Side-chain chemistry at a helical site on glutaredoxin

A helix that mixes charged and nonpolar side chains on one face poses an awkward problem for a binder. Covering the nonpolar groups is favorable, but it risks stripping water from nearby charges, which then need new partners. The site considered here, on a glutaredoxin from Cytophagia, is of this kind, and the binder is a helical miniprotein of 70 residues. All complexes are modelled, and every binding outcome is a prediction drawn from those models rather than a measurement.

Target sequence: MQFHPNEMFLLYNPQSSDGKKTKAMALDICSNINEVDSLNEKFGPTYWKEVITMLGVEPMALLDQSHPDFKSKVGSQTYTMTGWLDVIMHNPQLIKNPIAIFNGKAIICHQPADILKLGTPKSASKVLPHLKREE

Starting binder sequence: SRRETARRIRLRMRSFMDLLEDSPDNDEWVLAVLEYGKRRYPNNPVFKRALRAMRRFIERVRREFARRRQ

The predicted pose of the binder on its target:
């Protein structure tokens, strides 16, 4: 098992505002966080296959299709699982973040508050503060 | 446990301070999250103290941010 009990794995961009917010909210449910910079990870294919399996998604769901490199690196090609793992390993800039794993659950966060879904059902189901975005 | 809750509160406050040092325009977001925390930790003395300290920290951040715009 590559994920320790009572430790949250958090793959995120520590330079981003959303990444920092996500970590701050994660500390509400777990103080022991294994932080991994999404652009500096060197995980192998077995590790990524386990992450995909835990997320319960198709491999393409890990990839940010709006990223400028998506078309040139992925395009419209059809890949086997091995092919998808190769794409993921060689293109960390395309991988969606944050990704968090805690207590055998995995989630891709689309907003910082999503991290709370890994907590107790009470925390995940409560109404979180409505937060206005500055634009 | 109470000790683990206190530890989480302190770690979260440090993480919020780090966020505000880098991105001070998130002050209202931090306050909104902490206002929700009052419902979760009613009468918790660690949380009450941390919230007061955070409000003072945010006032300092707001003053410094305003000075830089002059």
């Amino acid at each position: 098992m590559q994920f320790h009990p009572n430790e949250m794995f958090l793959l995120y961009n520590p330079q981003s505002s959303d990444g920092k917010k996500t970590k701050a909210m994660a500390l509400d449910i777990c103080s022991n966080i294994n932080e991994v910079d999404s652009l500096n990870e060197k995980f192998g294919p077995t590790y990524w296959k386990e992450v995909i399996t835990m997320l319960g998604v198709e491999p393409m769901a890990l990839l940010d299709q709006s990223h400028p490199d998506f078309k040139s690196k992925v395009g419209s090609q059809t890949y086997t699982m091995t092919g998808w793992l190769d794409v993921i390993m060689h293109n960390p800039q395309l991988i969606k973040n944050p990704i968090a794993i805690f207590n055998g659950k995995a989630i891709i966060c689309h907003q910082p508050a999503d991290i709370l879904k890994l907590g107790t059902p009470k925390s995940a189901s409560k109404v979180l503060p409505h937060l206005k975005r500055e634009e | 446990s109470r000790r683990e809750t206190a530890r989480r509160i302190r770690l979260r406050m440090r993480s919020f301070m780090d966020l505000l040092e880098d991105s001070p325009d998130n002050d209202e977001w931090v306050l909104a999250v902490l206002e929700y925390g009052k419902r979760r930790y009613p009468n918790n003395p660690v949380f009450k103290r941390a919230l007061r300290a955070m409000r003072r920290f945010i006032e300092r951040v707001r003053r410094e941010f305003a000075r830089r715009r002059q």

In the starting model, the binder's first helix lies along the target from Lys20 to Ser31. Its second helix meets target Lys21, Met25 and Asp28 and reaches a separate segment around target Leu131. Every swap below is made in the binder, and each design is built on and compared with the running best, initially the starting sequence.

The first design changes glutamate 4 to tyrosine, phenylalanine 16 to tyrosine and aspartate 25 to glutamine. In the first helix, Glu4 hydrogen-bonds to target Ser31 and Phe16 rests on target Ala24, while Asp25 in the second has no lasting contact. The design is a poorer predicted binder. It has no reliable placement on the target, and the three swaps cannot be judged separately.

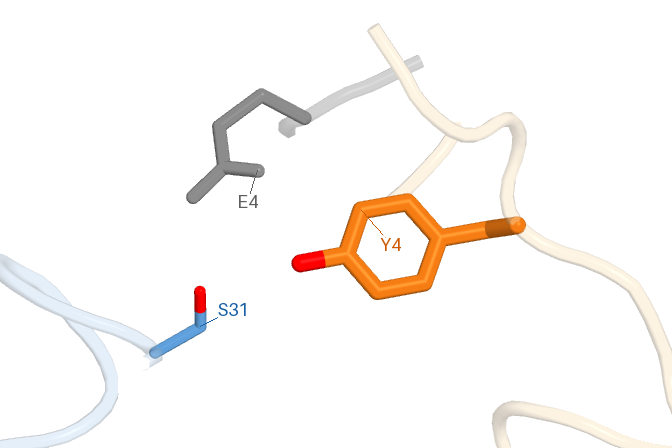
Glutamate 4 to tyrosine, laid onto the earlier pose near target Ser31, with the old side chain gray, the new one orange and the target blue. Each close-up shows one of several predicted models, with close polar atoms joined by dashes; some don't hold up in repeat predictions, and the text doesn't count them.

The next design takes arginine 12 to methionine and alanine 32 to arginine. Arg12 lies against target Leu27 and Asp28, forms a salt bridge with the latter and hydrogen-bonds to the backbone of target Ala24. Ala32, in the second helix, grazes target Leu131. The pair ranks higher, and both swaps enter the running best. Met12 only brushes the old partners of Arg12, Arg32 lightly meets target His130 and Leu131, and binder Leu11 loses its packing on target Ser31. These contacts do not explain the gain, which could come from either swap.

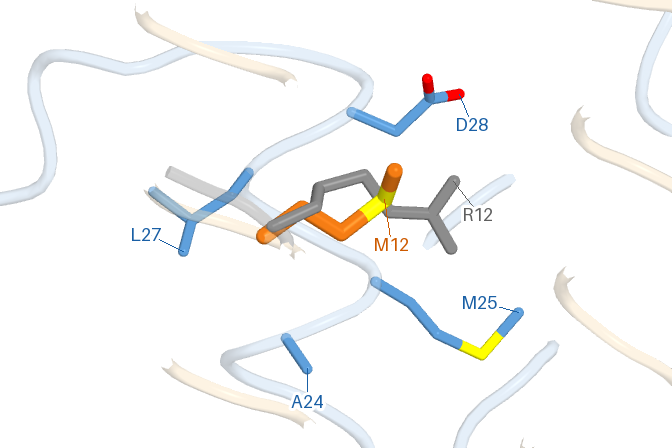
Arginine 12 to methionine, with target Ala24, Met25, Leu27 and Asp28.

Aspartate 22 to isoleucine alters a first-helix residue that forms a salt bridge with target Lys20. This swap is expected to reduce affinity. Ile22 packs against the lysine, and binder Arg8 loses its packing on target Ser31. Nonpolar contact is probably a poor substitute for pairing with the lysine's charge.

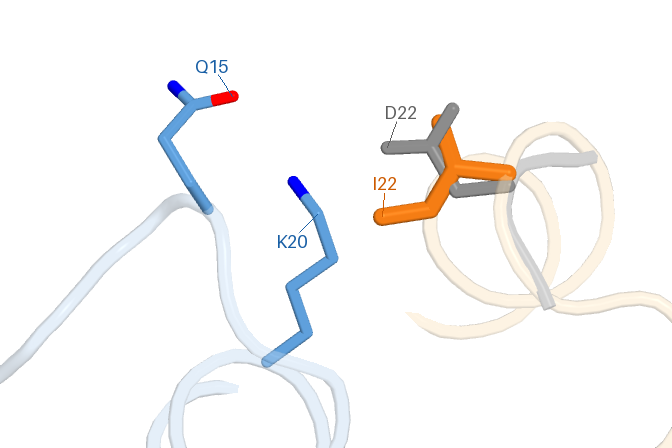
Aspartate 22 to isoleucine, with target Gln15 and Lys20.

Valine 33 to leucine adds one carbon to a second-helix side chain that sits against target Leu131. The design scores far below the running best, and no dependable complex emerges. Because the swap stands alone and preserves nonpolar character, shape is the likely cause: the longer leucine may not fit where valine does.

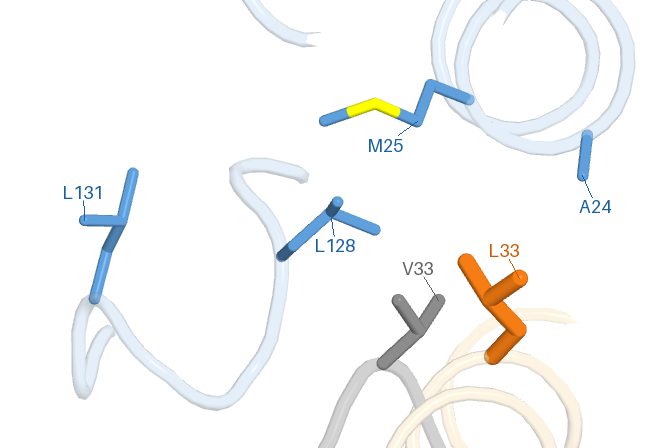
Valine 33 to leucine, with target Ala24, Met25, Leu128 and Leu131.

Arginine 32 to histidine revisits the residue that skims target His130 and Leu131. The ranking is essentially unchanged, and Arg32 stays. His32 retains a faint contact with target Leu131, while binder Leu11 and Met12 gain packing on target Ser31 and Asp28, respectively. Arginine's particular length and charge seem unnecessary at this edge of the interface.

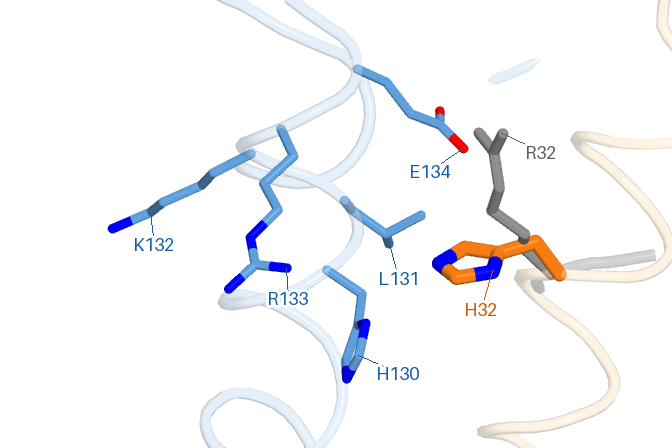
Arginine 32 to histidine, with target residues His130 through Glu134.

Another design combines serine 15 to leucine with aspartate 22 to lysine. Ser15, midway along the first helix, contacts target Ala24, and Asp22 pairs with target Lys20. The result is a much poorer predicted binder, whose position on the target is uncertain. Facing one lysine with another plausibly causes repulsion, consistent with the earlier cost of removing Asp22, although Leu15 may also contribute.

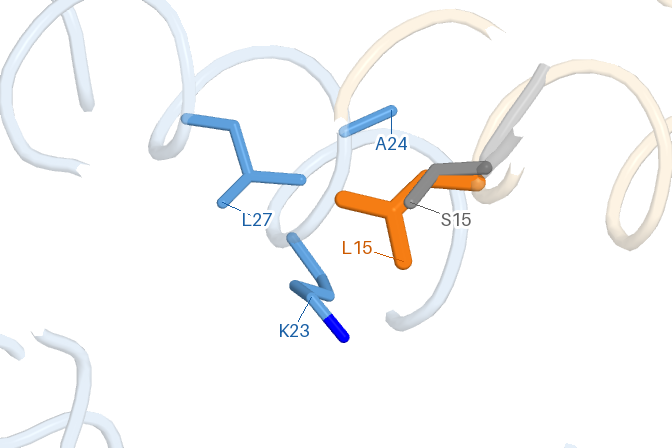
Serine 15 to leucine, laid onto the earlier pose beside target Lys23, Ala24 and Leu27.

Serine 15 to phenylalanine is then paired with tyrosine 36 to serine. The serine lies against target Ala24, and Tyr36 extends from the second helix to target Val127 and Leu131. This combination ranks far lower and gives no trustworthy binding arrangement. A rigid ring may crowd the target helix, removing the tyrosine may leave nonpolar surface uncovered, or both may happen.

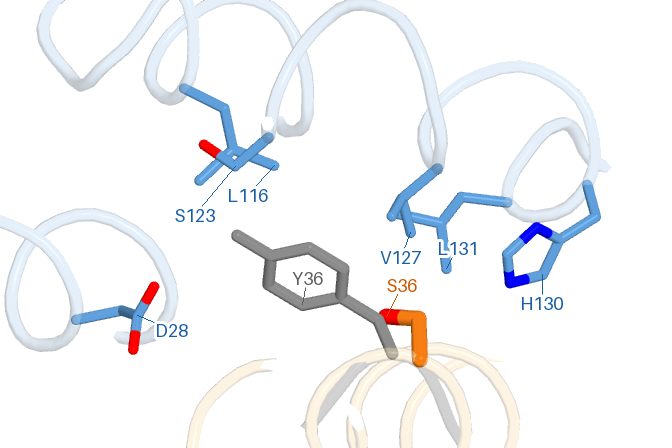
Tyrosine 36 to serine, laid onto the earlier pose among target residues including Asp28, Val127 and Leu131.

Arginine 8 to asparagine concerns a first-helix residue that hydrogen-bonds to the backbone of target Asp28 and Ile29 and leans on target Ser31. Predicted affinity falls sharply, and the model fails to settle on a complex. Carbonyl oxygens at the end of a helix often lack partners, and arginine's long, positive side chain is well suited to supply them. Asparagine can donate hydrogen bonds too, but it is neutral and probably too short.

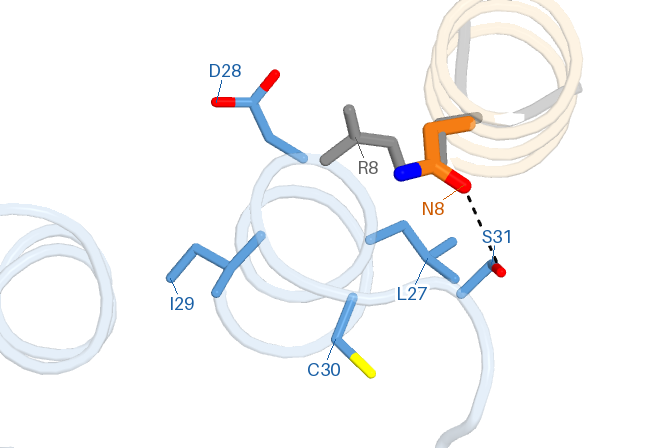
Arginine 8 to asparagine, with target residues Leu27 through Ser31.

The following design carries methionine 12 to leucine, tryptophan 29 to phenylalanine and arginine 32 to glutamate. Met12 lightly touches target Ala24, Leu27 and Asp28, and Arg32 lightly touches target His130 and Leu131. Trp29, in the second helix, covers target Lys21 and Met25. The design scores well below the running best, with no credible docking. The smaller ring may cover the target less fully, but the branching at 12 and the charge reversal at 32 are also possible causes.

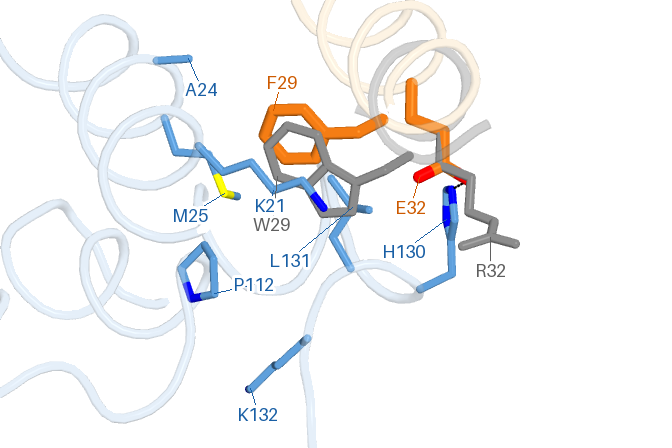
Tryptophan 29 to phenylalanine and arginine 32 to glutamate, with target residues including Lys21, Met25, His130 and Leu131.

Leucine 19 to tyrosine, asparagine 26 to tyrosine and tyrosine 36 to phenylalanine come together next. Leu19 lies across target Lys20 and Lys21, Asn26 hydrogen-bonds to target Ser17 and Lys21, and Tyr36 contacts target Val127 and Leu131. The trio is expected to reduce affinity greatly, and the binder cannot be placed with confidence. Two new rings near target Lys21 could overcrowd that region, though the lost hydroxyl at 36 cannot be excluded.

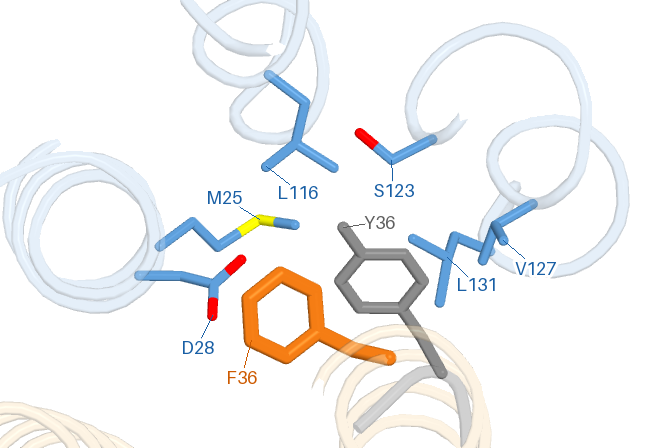
Tyrosine 36 to phenylalanine, laid onto the earlier pose among target residues including Met25, Asp28, Val127 and Leu131.

A further design changes arginine 8 to alanine, arginine 32 to leucine and arginine 40 to lysine. Arg8 bonds to the target backbone at Asp28 and Ile29, Arg32 grazes target His130 and Leu131, and Arg40 forms a salt bridge from the second helix to target Asp28. It ranks much lower, and its binding geometry is unresolved. Since replacing Arg8 alone is already very costly, that loss may suffice, leaving the other swaps unjudged.

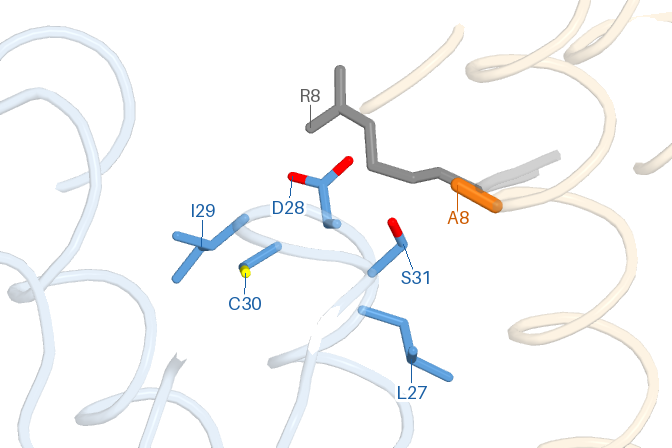
Arginine 8 to alanine, laid onto the earlier pose beside target residues Leu27 through Ser31.

Serine 15 to glutamate returns to the small residue facing target Ala24. This design is a far better predicted binder and becomes the running best. Glu15 packs along target Lys23, Ala24 and Leu27 and forms a salt bridge with Lys23, although binder Arg8 loses its packing on target Ser31. Glutamate's methylene groups can cover nonpolar surface while its tip meets the lysine. That charge pairing, which neither leucine nor phenylalanine offers, probably matters more than added bulk.

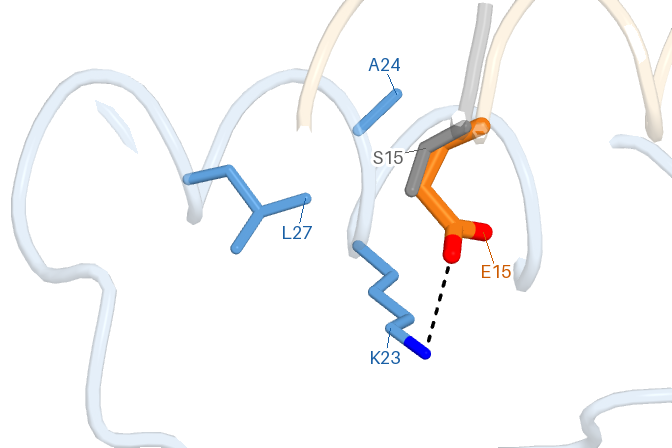
Serine 15 to glutamate, with target Lys23, Ala24 and Leu27.

Leucine 11 to histidine and phenylalanine 16 to isoleucine alter first-helix residues that rest on target Leu27 and Ala24, respectively. The design scores far below the new running best. His11 still packs on Leu27, but Ile16 scarcely reaches Ala24. Binder Tyr36 gains a hydrogen bond to target Asp28, and binder Arg7 loses one to target Ser31. A more polar partner for Leu27 and thinner coverage of Ala24 are both plausible penalties.

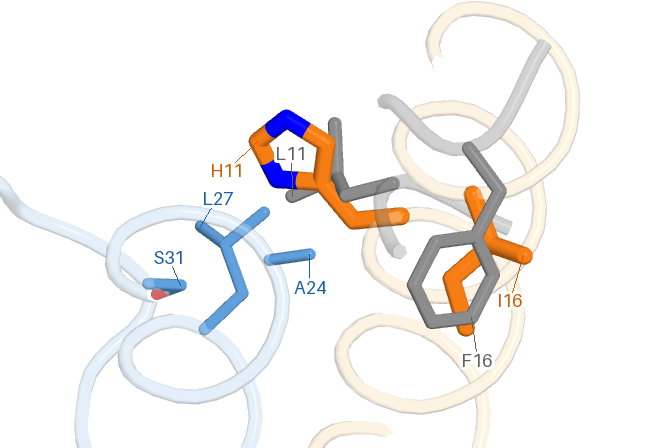
Leucine 11 to histidine and phenylalanine 16 to isoleucine, with target Ala24, Leu27 and Ser31.

Methionine 12 to alanine and phenylalanine 16 to threonine shrink neighbors on successive helical turns. Met12 skims target Ala24, Leu27 and Asp28, and Phe16 packs against target Ala24. The pair is a much poorer predicted binder and has no well-defined place on the target. Together the swaps probably remove too much nonpolar surface around Ala24, whose methyl group leaves the binder to supply most of the bulk.

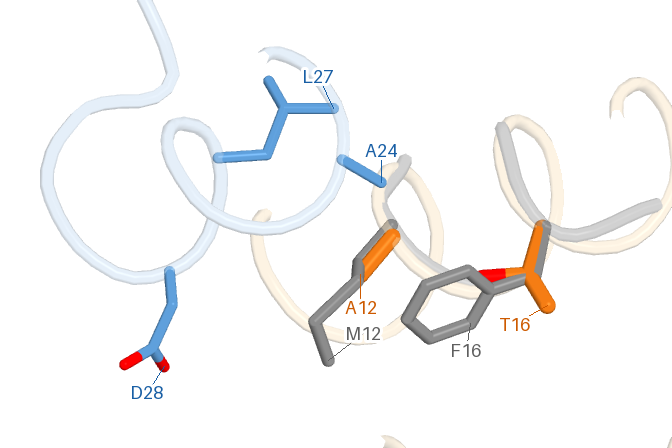
Methionine 12 to alanine and phenylalanine 16 to threonine, laid onto the earlier pose with target Ala24, Leu27 and Asp28.

The next design makes aspartate 27 to glutamate in the second helix, asparagine 43 to aspartate in a loop and glutamate 64 to tyrosine in the third helix. None of the old residues contacts the target consistently. The set is expected to enhance affinity, and all three swaps join the running best. The new residues also make no steady contact, yet the interface shifts. Binder Met12 now packs on target Leu27 and Asp28, and Tyr36 hydrogen-bonds to target Asp28. Meanwhile, binder Arg7 loses its bond to target Ser31, Glu15 its packing on target Leu27, and Asn26 its packing on target Lys21. An indirect effect on the binder's fold is possible, but the contacts identify no cause.

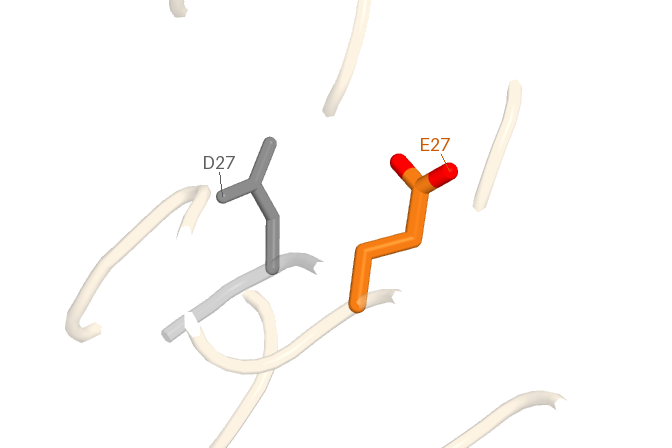
Aspartate 27 to glutamate, with no target residue near enough to be drawn.

Glutamate 35 to alanine changes a second-helix residue with no persistent target contact. The design scores about level with the running best, which keeps Glu35. Alanine likewise stays clear of the target, suggesting that this side chain has little part in recognition.

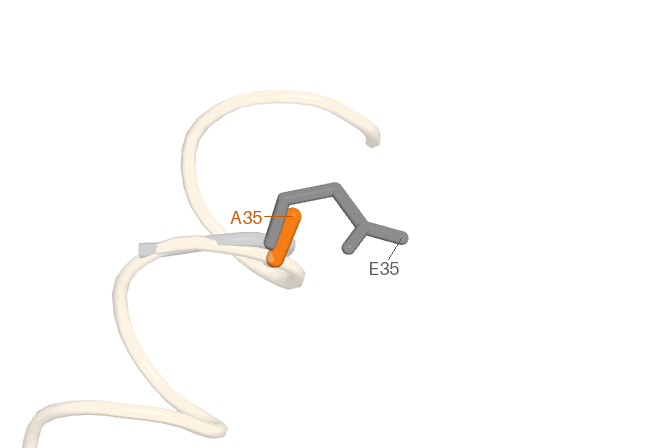
Glutamate 35 to alanine, with no target residue close enough to show.

Glutamate 4 to proline accompanies leucine 11 to glutamate. Glu4 hydrogen-bonds to target Ser31, and Leu11 lies against target Leu27. This design ranks far lower, and modelling yields no convincing complex. Proline cannot make the side-chain hydrogen bond and may disturb the helix, while Glu11 would set a charge against a nonpolar surface. Either could account for the loss.

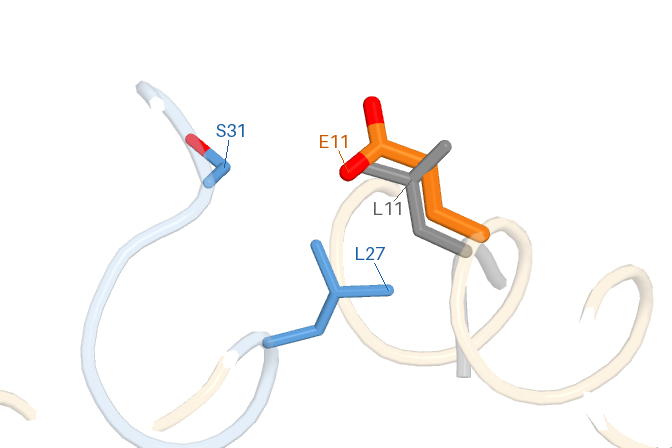
Leucine 11 to glutamate, laid onto the earlier pose beside target Leu27 and Ser31.

Glutamate 4 to histidine is combined with leucine 19 to glutamate and tryptophan 29 to glutamate. Glu4 bonds to target Ser31, Leu19 packs on target Lys20 and Lys21, and Trp29 packs on target Lys21 and Met25. The swaps are expected to reduce affinity substantially, and no reliable binding mode is found. Although acids might seem suited to these lysines, leucine and tryptophan probably serve to cover the lysines' hydrocarbon stems and the methionine. The swap at position 4 may share the responsibility.

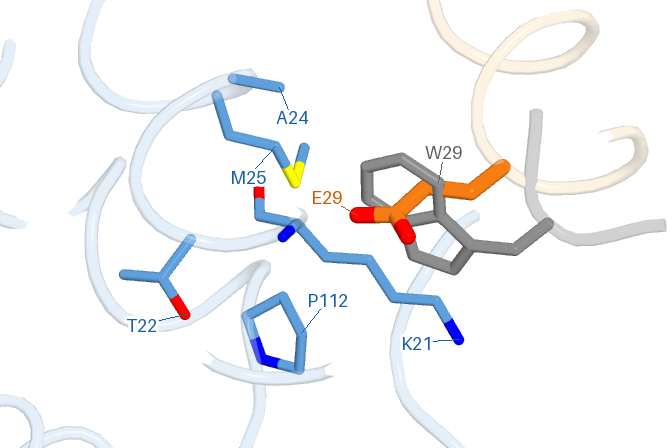
Tryptophan 29 to glutamate, laid onto the earlier pose among target residues including Lys21, Ala24 and Met25.

The best design overall carries Met12, Glu15, Glu27, Arg32, Asp43 and Tyr64. It is a far better predicted binder than the starting sequence, and its interface is modelled with confidence.

Its sequence is: SRRETARRIRLMMREFMDLLEDSPDNEEWVLRVLEYGKRRYPDNPVFKRALRAMRRFIERVRRYFARRRQ

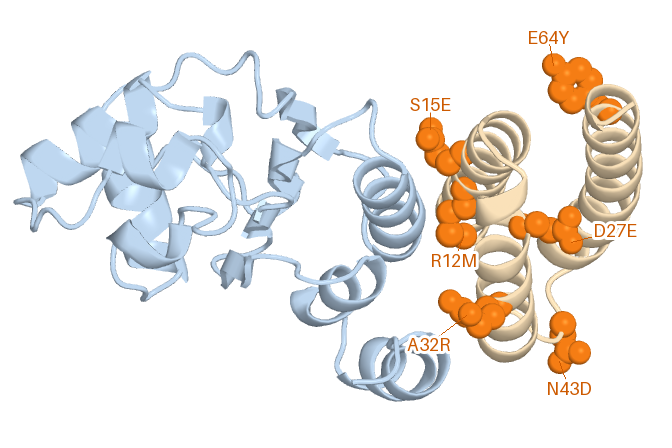
The whole final complex, with the target pale blue, the binder pale orange and the side chains that differ from the start as orange spheres.

The predictions favor a binder with a nonpolar center and well-placed charges around it. Single swaps give the clearest evidence, supporting glutamate at binder position 15 for target Lys23, aspartate at 22 for target Lys20, arginine at 8 for the backbone at the end of the target helix, and compact valine at 33. The modelled center uses binder Leu11, Met12, Phe16, Leu19 and Trp29 to cover target Leu27, Ala24, Met25 and the stems of Lys20 and Lys21. Binder Tyr36, Arg40 and Tyr41 supply polar partners for target Asp28, and Glu4 does so for target Ser31. Support for these central and polar residues rests on modelled contacts and combined swaps, so it is less certain.

The predictions disfavor removing the acid at binder position 22, shortening the arginine at 8 and lengthening the valine at 33. More tentatively, they argue against shrinking the central side chains or making them polar, and against nonpolar bulk at 15. Position 32 tolerates histidine and position 35 alanine, while swaps away from the interface can still raise the predicted ranking.